# Mutations in a nanobody designed against bacterial acylphosphatase

Target, bacterial acylphosphatase: MVARVFVSGFVQNVGYRQFVKRIAYETGLNGWVRNLSDGRVESLFSGSRDEIEKAIEECWKGPFLSEVESVNVQWEKAEKELGSFEIL

Starting nanobody, numbered sequentially along the chain: QVQLQESGGGLVQAGESLRLSCAASGGTVSSYVYGWFRQAPGKEREFVASIFRSGTALYAMDFVKGRFTISRDNSKNTLYLQMNSLKPEDTAVYYCAATDLDNISRHPGFWDYWGQGTQVTVSS

Co-folded model of the target and the binder:
Amino acid sequence: MVARVFVSGFVQNVGYRQFVKRIAYETGLNGWVRNLSDGRVESLFSGSRDEIEKAIEECWKGPFLSEVESVNVQWEKAEKELGSFEIL
Amino acid sequence: QVQLQESGGGLVQAGESLRLSCAASGGTVSSYVYGWFRQAPGKEREFVASIFRSGTALYAMDFVKGRFTISRDNSKNTLYLQMNSLKPEDTAVYYCAATDLDNISRHPGFWDYWGQGTQVTVSS
């Protein structure tokens, strides 16, 4: 399964992307994470539903220096296999 | 537009359980994201839990998730909050809220529709 997750709040320049990569490693997810120009962080998670749901819950908590205000989740069909998890 | 009505509040002793219900009606009710907020006397309305259309649930705090469980029955257009191991500090008016964006926010101002609330009182 694939989910696209957008996180809003005080989430850039606080170690958020490294935090998401660590979550992906710990849960076994592939995909990527990037900062958006509007201040959000966007992640694409590829894996099982259970693993993706755990990652969403961790994104809601965020790393220590962050203040997560909102989370948007869009479930998508897996059209491409992703072999790793990358910071873009 | 959706209309929301909470029920299931009441007076209980610490350690007991309650299940709150929120009946949703009107419009395209299946297209909304729903959540629970609460407001203790003299405090701001605060986020408790919410659930995406997909069924993924987010909670205000880890220990709230361990005691509280949000769920949704789409066939009945009803949102539930199961509250276990209740404590006096859980005493508050509990509100059901909805928004037509697939987005969960901690801030009450991002939610479009609200119920009237149901009182939960937990005595020691």

All structures and outcomes are computed, not measured, with each effect derived by comparing predicted complexes.

## Round 1: L58T+N103G

The L58T+N103G variant is predicted to bind much worse than the starting design, which remains the incumbent. Binder Leu58 in CDR2 rests against target helix residues Glu57 and Trp60, while CDR3 Asn103 only grazes the target. No reliable complex emerges. Threonine offers less nonpolar surface and glycine may loosen the loop, but their effects cannot be separated.

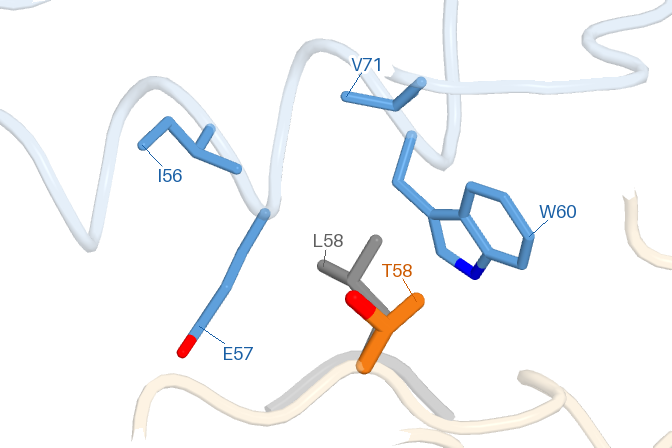
L58T overlaid on the earlier pose near target Ile56, Glu57, Trp60 and Val71, with the old side chain gray, the new one orange and target residues blue. In every panel, a dashed line is a polar contact in that particular model; the text goes by what most predictions agree on, which may be fewer bonds.

## Round 2: L101I+R106I

L101I+R106I is a predicted improvement and becomes the incumbent. In CDR3, Ile106 gives up arginine's hydrogen bond to the target Val68 backbone. It keeps the Trp60 contact and the backbone pairing with Glu69, and adds packing against Glu69. Binder Ile101 brushes target Asn72, while binder Thr56 loses its bond to target Glu53. Added nonpolar contact may outweigh the lost bonds, although neither mutation can be credited alone.

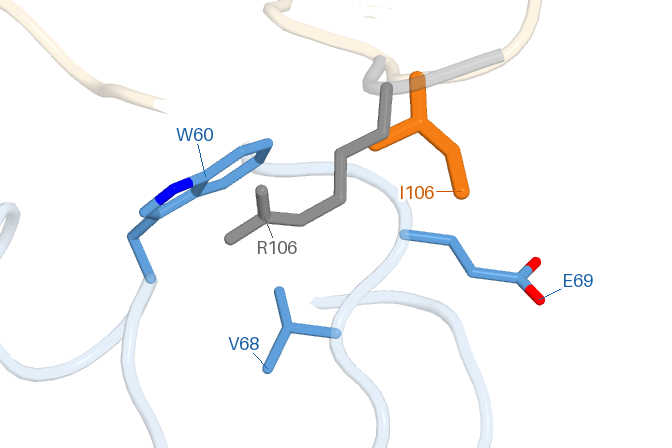
R106I beside target Trp60, Val68 and Glu69.

## Round 3: L58W

Relative to the incumbent, L58W sharply weakens the modelled association and is discarded. The indole touches target Trp60 but not Glu57, and the nanobody shifts. Binder Phe52 trades target Val71 and Val73 for Glu57 and Trp60, binder Ser54 bonds to Glu57, and framework Phe47 loses Trp60. Tryptophan may be too bulky here.

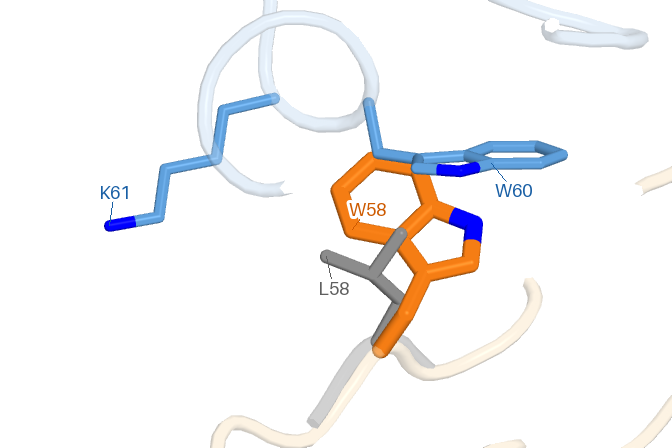
L58W near target Trp60 and Lys61, with the old binder overlaid on the new pose.

## Round 4: F52M+L58Y

F52M+L58Y greatly lowers predicted affinity, leaving the incumbent in place. In CDR2, Phe52 lies against target Ile56, Val71 and Val73, and Leu58 against Glu57 and Trp60. The variant cannot be placed with confidence. Flexible methionine may cover the nonpolar patch poorly, or tyrosine may crowd the helix.

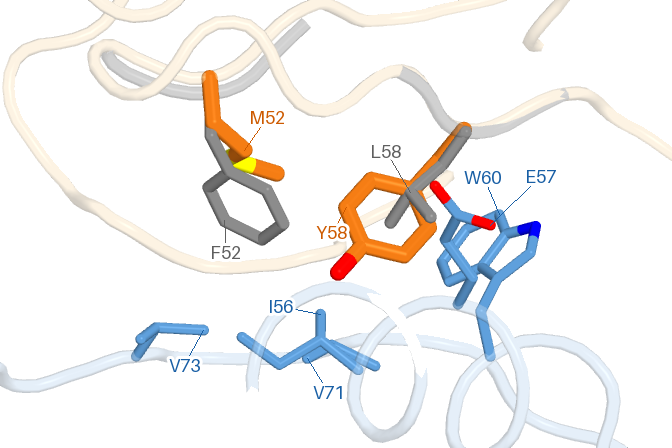
F52M+L58Y overlaid on the earlier pose near target Ile56, Glu57, Trp60, Val71 and Val73.

## Round 5: F52R+L58N

Computed binding for F52R+L58N falls far below the incumbent's, and the pair is dropped. No dependable pose is found. Both CDR2 side chains that cover nonpolar target surface become polar, and burying them without suitable partners would probably be costly.

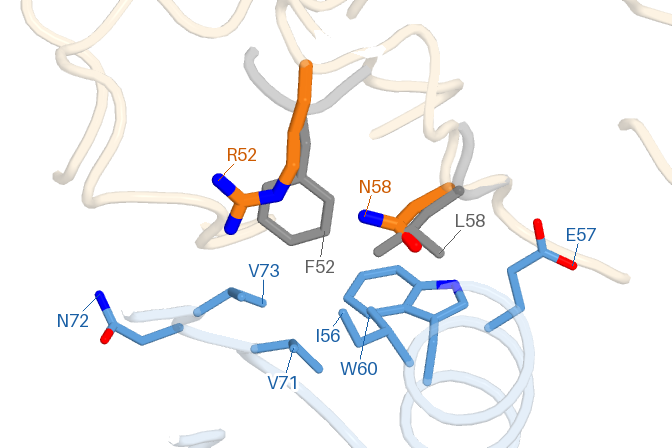
F52R+L58N overlaid on the earlier pose near target Ile56, Glu57, Trp60 and Val71 to Val73.

## Round 6: L58K

The L58K variant is predicted to bind better and becomes the incumbent. Lysine retains leucine's packing on target Trp60 and hydrogen-bonds to the backbones of Trp60 and Val68. Its long, slender chain seems suited to lying along the ring while its amine reaches backbone oxygens.

The pose shifts: binder Ser50 gains a hydrogen bond to target Trp60, binder Tyr59 loses one, and Phe52 moves from the target valines to Glu57 and Trp60. Phe52 moves similarly with L58W, so that move alone is unlikely to explain the gain.

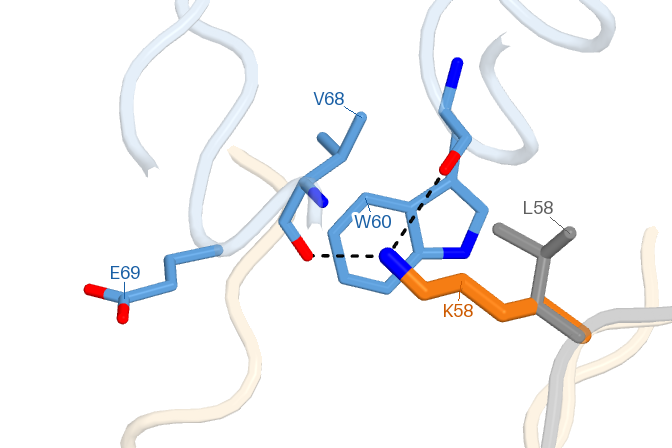
L58K near target Trp60, Val68 and Glu69, with the old binder overlaid on the new pose.

## Round 7: K58F+S105D

K58F+S105D is a major predicted setback and is not kept. The model finds no trustworthy arrangement. Phenylalanine cannot make lysine's hydrogen bonds to the target backbone. CDR3 Ser105 bonds to target Ser70 and the Glu69 backbone, so aspartate would bring negative charge to an already acidic strand. Either change could be responsible.

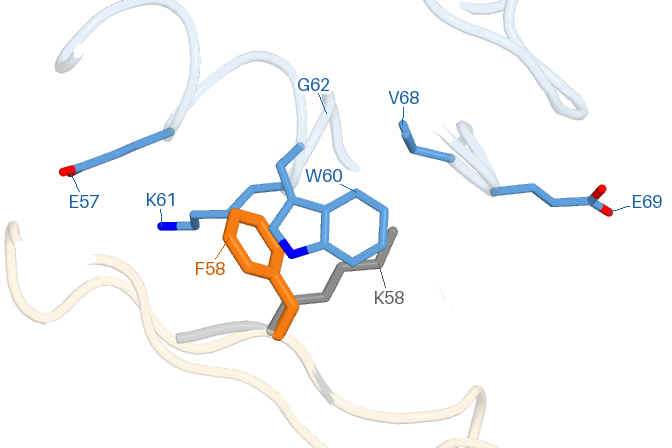
K58F overlaid on the earlier pose near target Glu57, Trp60, Lys61, Val68 and Glu69.

## Round 8: F52P+N103S

Relative to the incumbent, F52P+N103S greatly weakens the predicted association and is set aside. The variant's placement is uncertain. Proline removes the binder ring that meets target Glu57 and Trp60, and may distort CDR2. Binder Asn103 only skims target Val71 and Asn72, but its replacement could still matter.

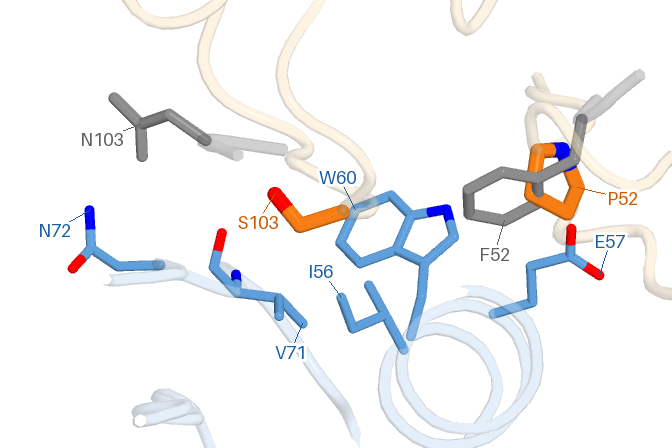
F52P+N103S overlaid on the earlier pose near target Ile56, Glu57, Trp60, Val71 and Asn72.

## Round 9: I104L

I104L steeply lowers modelled affinity, so the incumbent stands. CDR3 Ile104 packs against target Trp60 and pairs with the Val71 backbone. With leucine, the nanobody repositions, residue 104 has no consistent contact, and binder Ser105 loses its bond to target Ser70. Moving the side-chain branch may unsettle the loop in this sequence context.

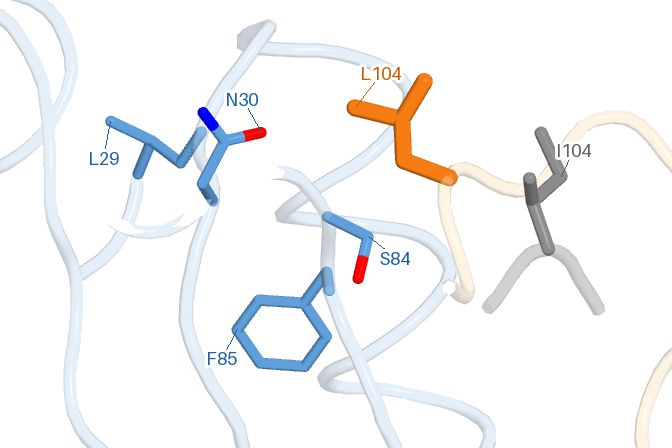
I104L near target Leu29, Asn30, Ser84 and Phe85, with the old binder overlaid on the new pose.

## Round 10: S54P

Predicted binding for S54P is far poorer than the incumbent's, and the mutation is rejected. CDR2 Ser54 hydrogen-bonds to target Glu57, whereas the variant has no convincing pose. Proline lacks both a hydroxyl and a backbone NH and restricts the loop, any of which could contribute.

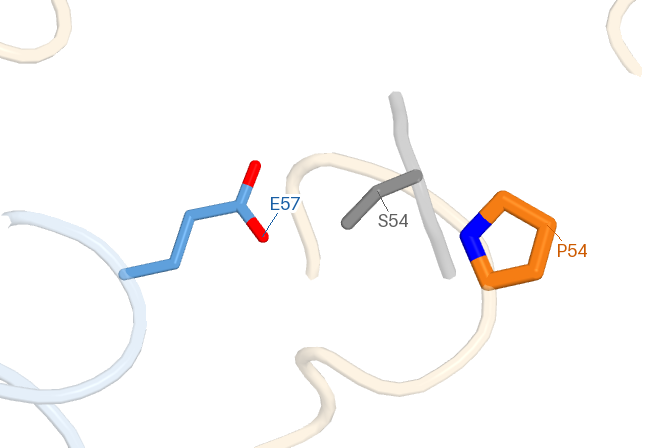
S54P overlaid on the earlier pose beside target Glu57.

## Round 11: S50L+I104A

The S50L+I104A variant is expected to bind much worse and is discarded. CDR2 Leu50 replaces serine's hydrogen bond to target Trp60 with packing, while CDR3 Ala104 retains the Trp60 contact and Val71 backbone pairing. Binder Asp102 and Asn103 gain contacts with target Val73 and Asn72. However, binder Phe47 loses target Trp60, Thr56 loses target Lys61, and Lys58 loses its bond to the Trp60 backbone. A poorer fit around the helix may outweigh the gains along the strand.

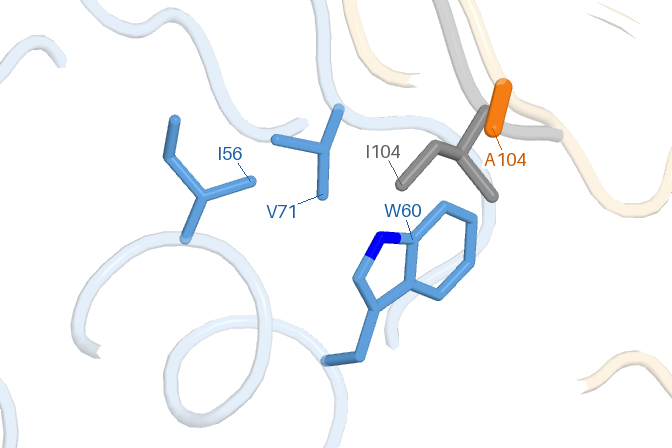
I104A beside target Ile56, Trp60 and Val71.

## Round 12: I106E

I106E is a large predicted setback, and isoleucine stays. Binder Ile106 lies against target Trp60 and Glu69, but the glutamate variant yields no credible complex. Lost nonpolar packing and repulsion from Glu69 are plausible causes, consistent with both arginine and isoleucine being accommodated here.

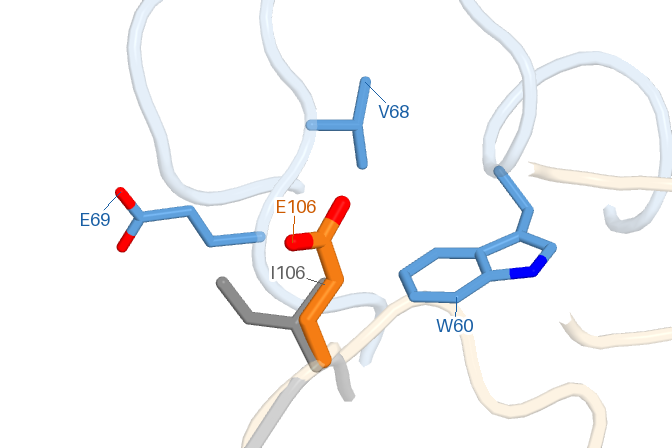
I106E overlaid on the earlier pose near target Trp60, Val68 and Glu69.

## Round 13: F52L+S54T

Relative to the incumbent, F52L+S54T severely weakens the computed association and is dropped. No well-defined binding mode results. Leucine lacks the flat ring that binder Phe52 presents to target Glu57 and Trp60. Threonine keeps the hydroxyl of Ser54 but adds a methyl group near Glu57. Their individual costs are unresolved.

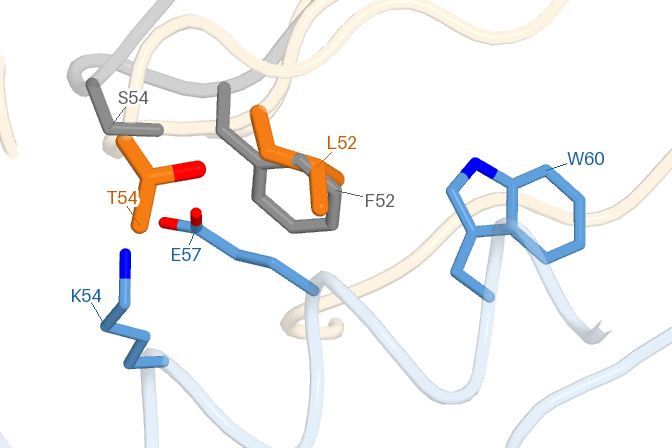
F52L+S54T overlaid on the earlier pose near target Lys54, Glu57 and Trp60.

## Round 14: K58N

K58N greatly reduces predicted affinity, so lysine is retained. Asparagine still touches target Trp60 but makes neither hydrogen bond to the Trp60 and Val68 backbones, and binder Thr56 loses target Lys61. This single mutation suggests that polarity is not enough, and that lysine's reach or charge matters.

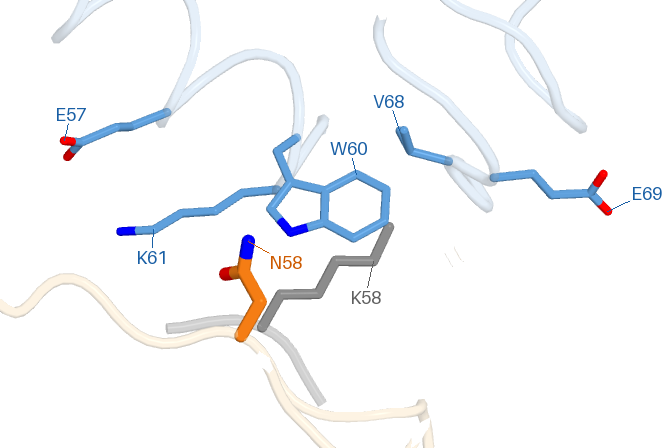
K58N among target Glu57, Trp60, Lys61, Val68 and Glu69.

## Round 15: T99I+I104L

Predicted binding for T99I+I104L exceeds the incumbent's, and both CDR3 mutations are carried forward. Leu104 keeps the target Trp60 contact and Val71 backbone pairing, and adds packing against Val71. Binder Asp102 gains contact with target Val73, while Ser105 loses its packing on target Ser70.

Because I104L alone fares far worse on the same incumbent in round 9, Ile99 accounts for the difference between the two variants. Neither Thr99 nor Ile99 consistently touches the target, so the effect is presumably indirect, perhaps through the shape of CDR3. T99I is not tested alone.

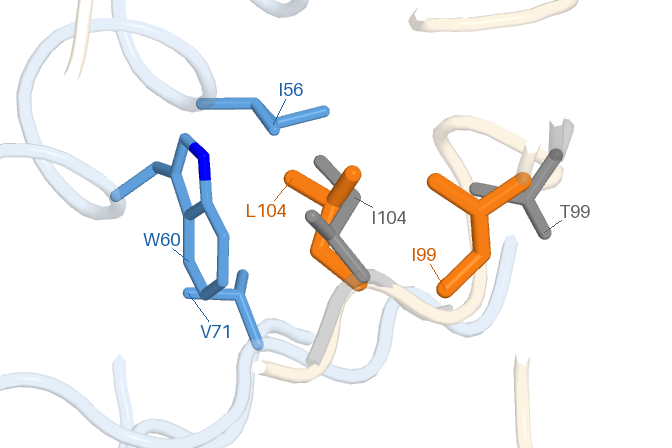
T99I+I104L with target Ile56, Trp60 and Val71.

## Round 16: T56H+S105I

The T56H+S105I variant is predicted to bind far worse and is not adopted. CDR2 Thr56 hydrogen-bonds to target Glu57 and packs against Glu57 and Lys61, while CDR3 Ser105 bonds to target Ser70. The variant lacks a reliable pose. Both small hydroxyl side chains give way to larger ones, so crowding or lost bonds at either site may be responsible.

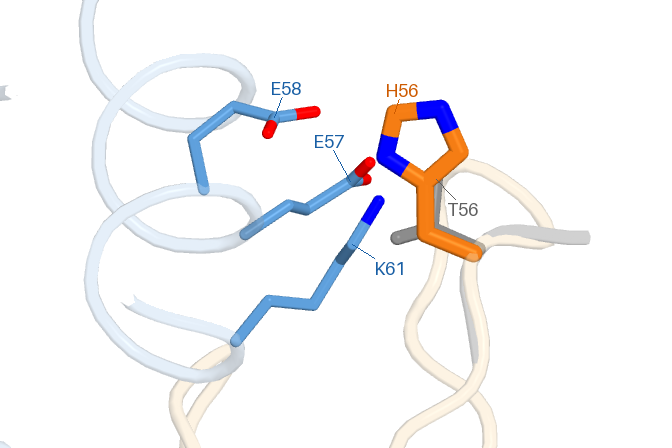
T56H overlaid on the earlier pose near target Glu57, Glu58 and Lys61.

## The best design and what the target favors

The best design comes from round 15 and carries L58K+T99I+L101I+I104L+R106I. It has a confidently modelled interface and is predicted to bind far better than the starting nanobody.

Final sequence: QVQLQESGGGLVQAGESLRLSCAASGGTVSSYVYGWFRQAPGKEREFVASIFRSGTAKYAMDFVKGRFTISRDNSKNTLYLQMNSLKPEDTAVYYCAAIDIDNLSIHPGFWDYWGQGTQVTVSS

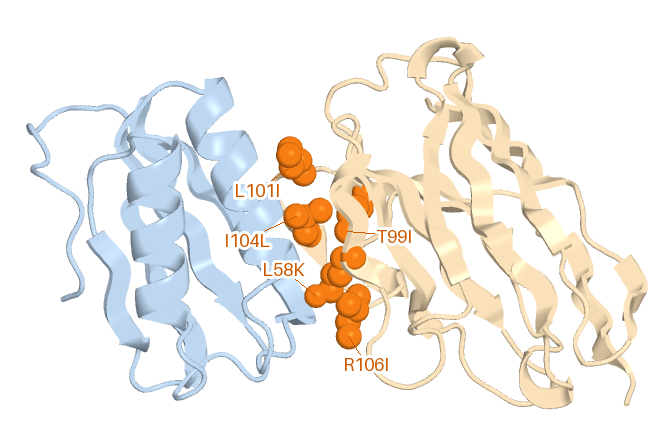
The final complex, with the target pale blue, the binder pale orange and side chains that differ from the start as orange spheres.

The predictions favor a binder that surrounds target Trp60. Aromatic Phe47 and Phe52 and aliphatic Leu104 and Ile106 pack against it, and Ser50 supplies a hydrogen bond. Lysine is the best residue tried at binder position 58, reaching the target backbone at Trp60 and Val68. Along the same target helix, the small hydroxyl residues Ser54 and Thr56 bond to Glu57, and Ile101 covers target Ile56.

CDR3 also follows the target strand, with binder residues 102, 104 and 106 pairing through their backbones with Val73, Val71 and Glu69. Polar Asp102, Asn103 and Ser105 bond to target Trp75, Asn72 and Ser70, respectively. Leucine at 104 is favored only alongside Ile99.

The predictions argue against tryptophan or asparagine at binder position 58, proline at 54 and glutamate at 106. Every variant replacing Phe52 also fares poorly, though each carries a second mutation. Negative charge near the target's Glu67 and Glu69 warrants caution, and framework Asp62 remains close to Glu67, a possible repulsion left untested.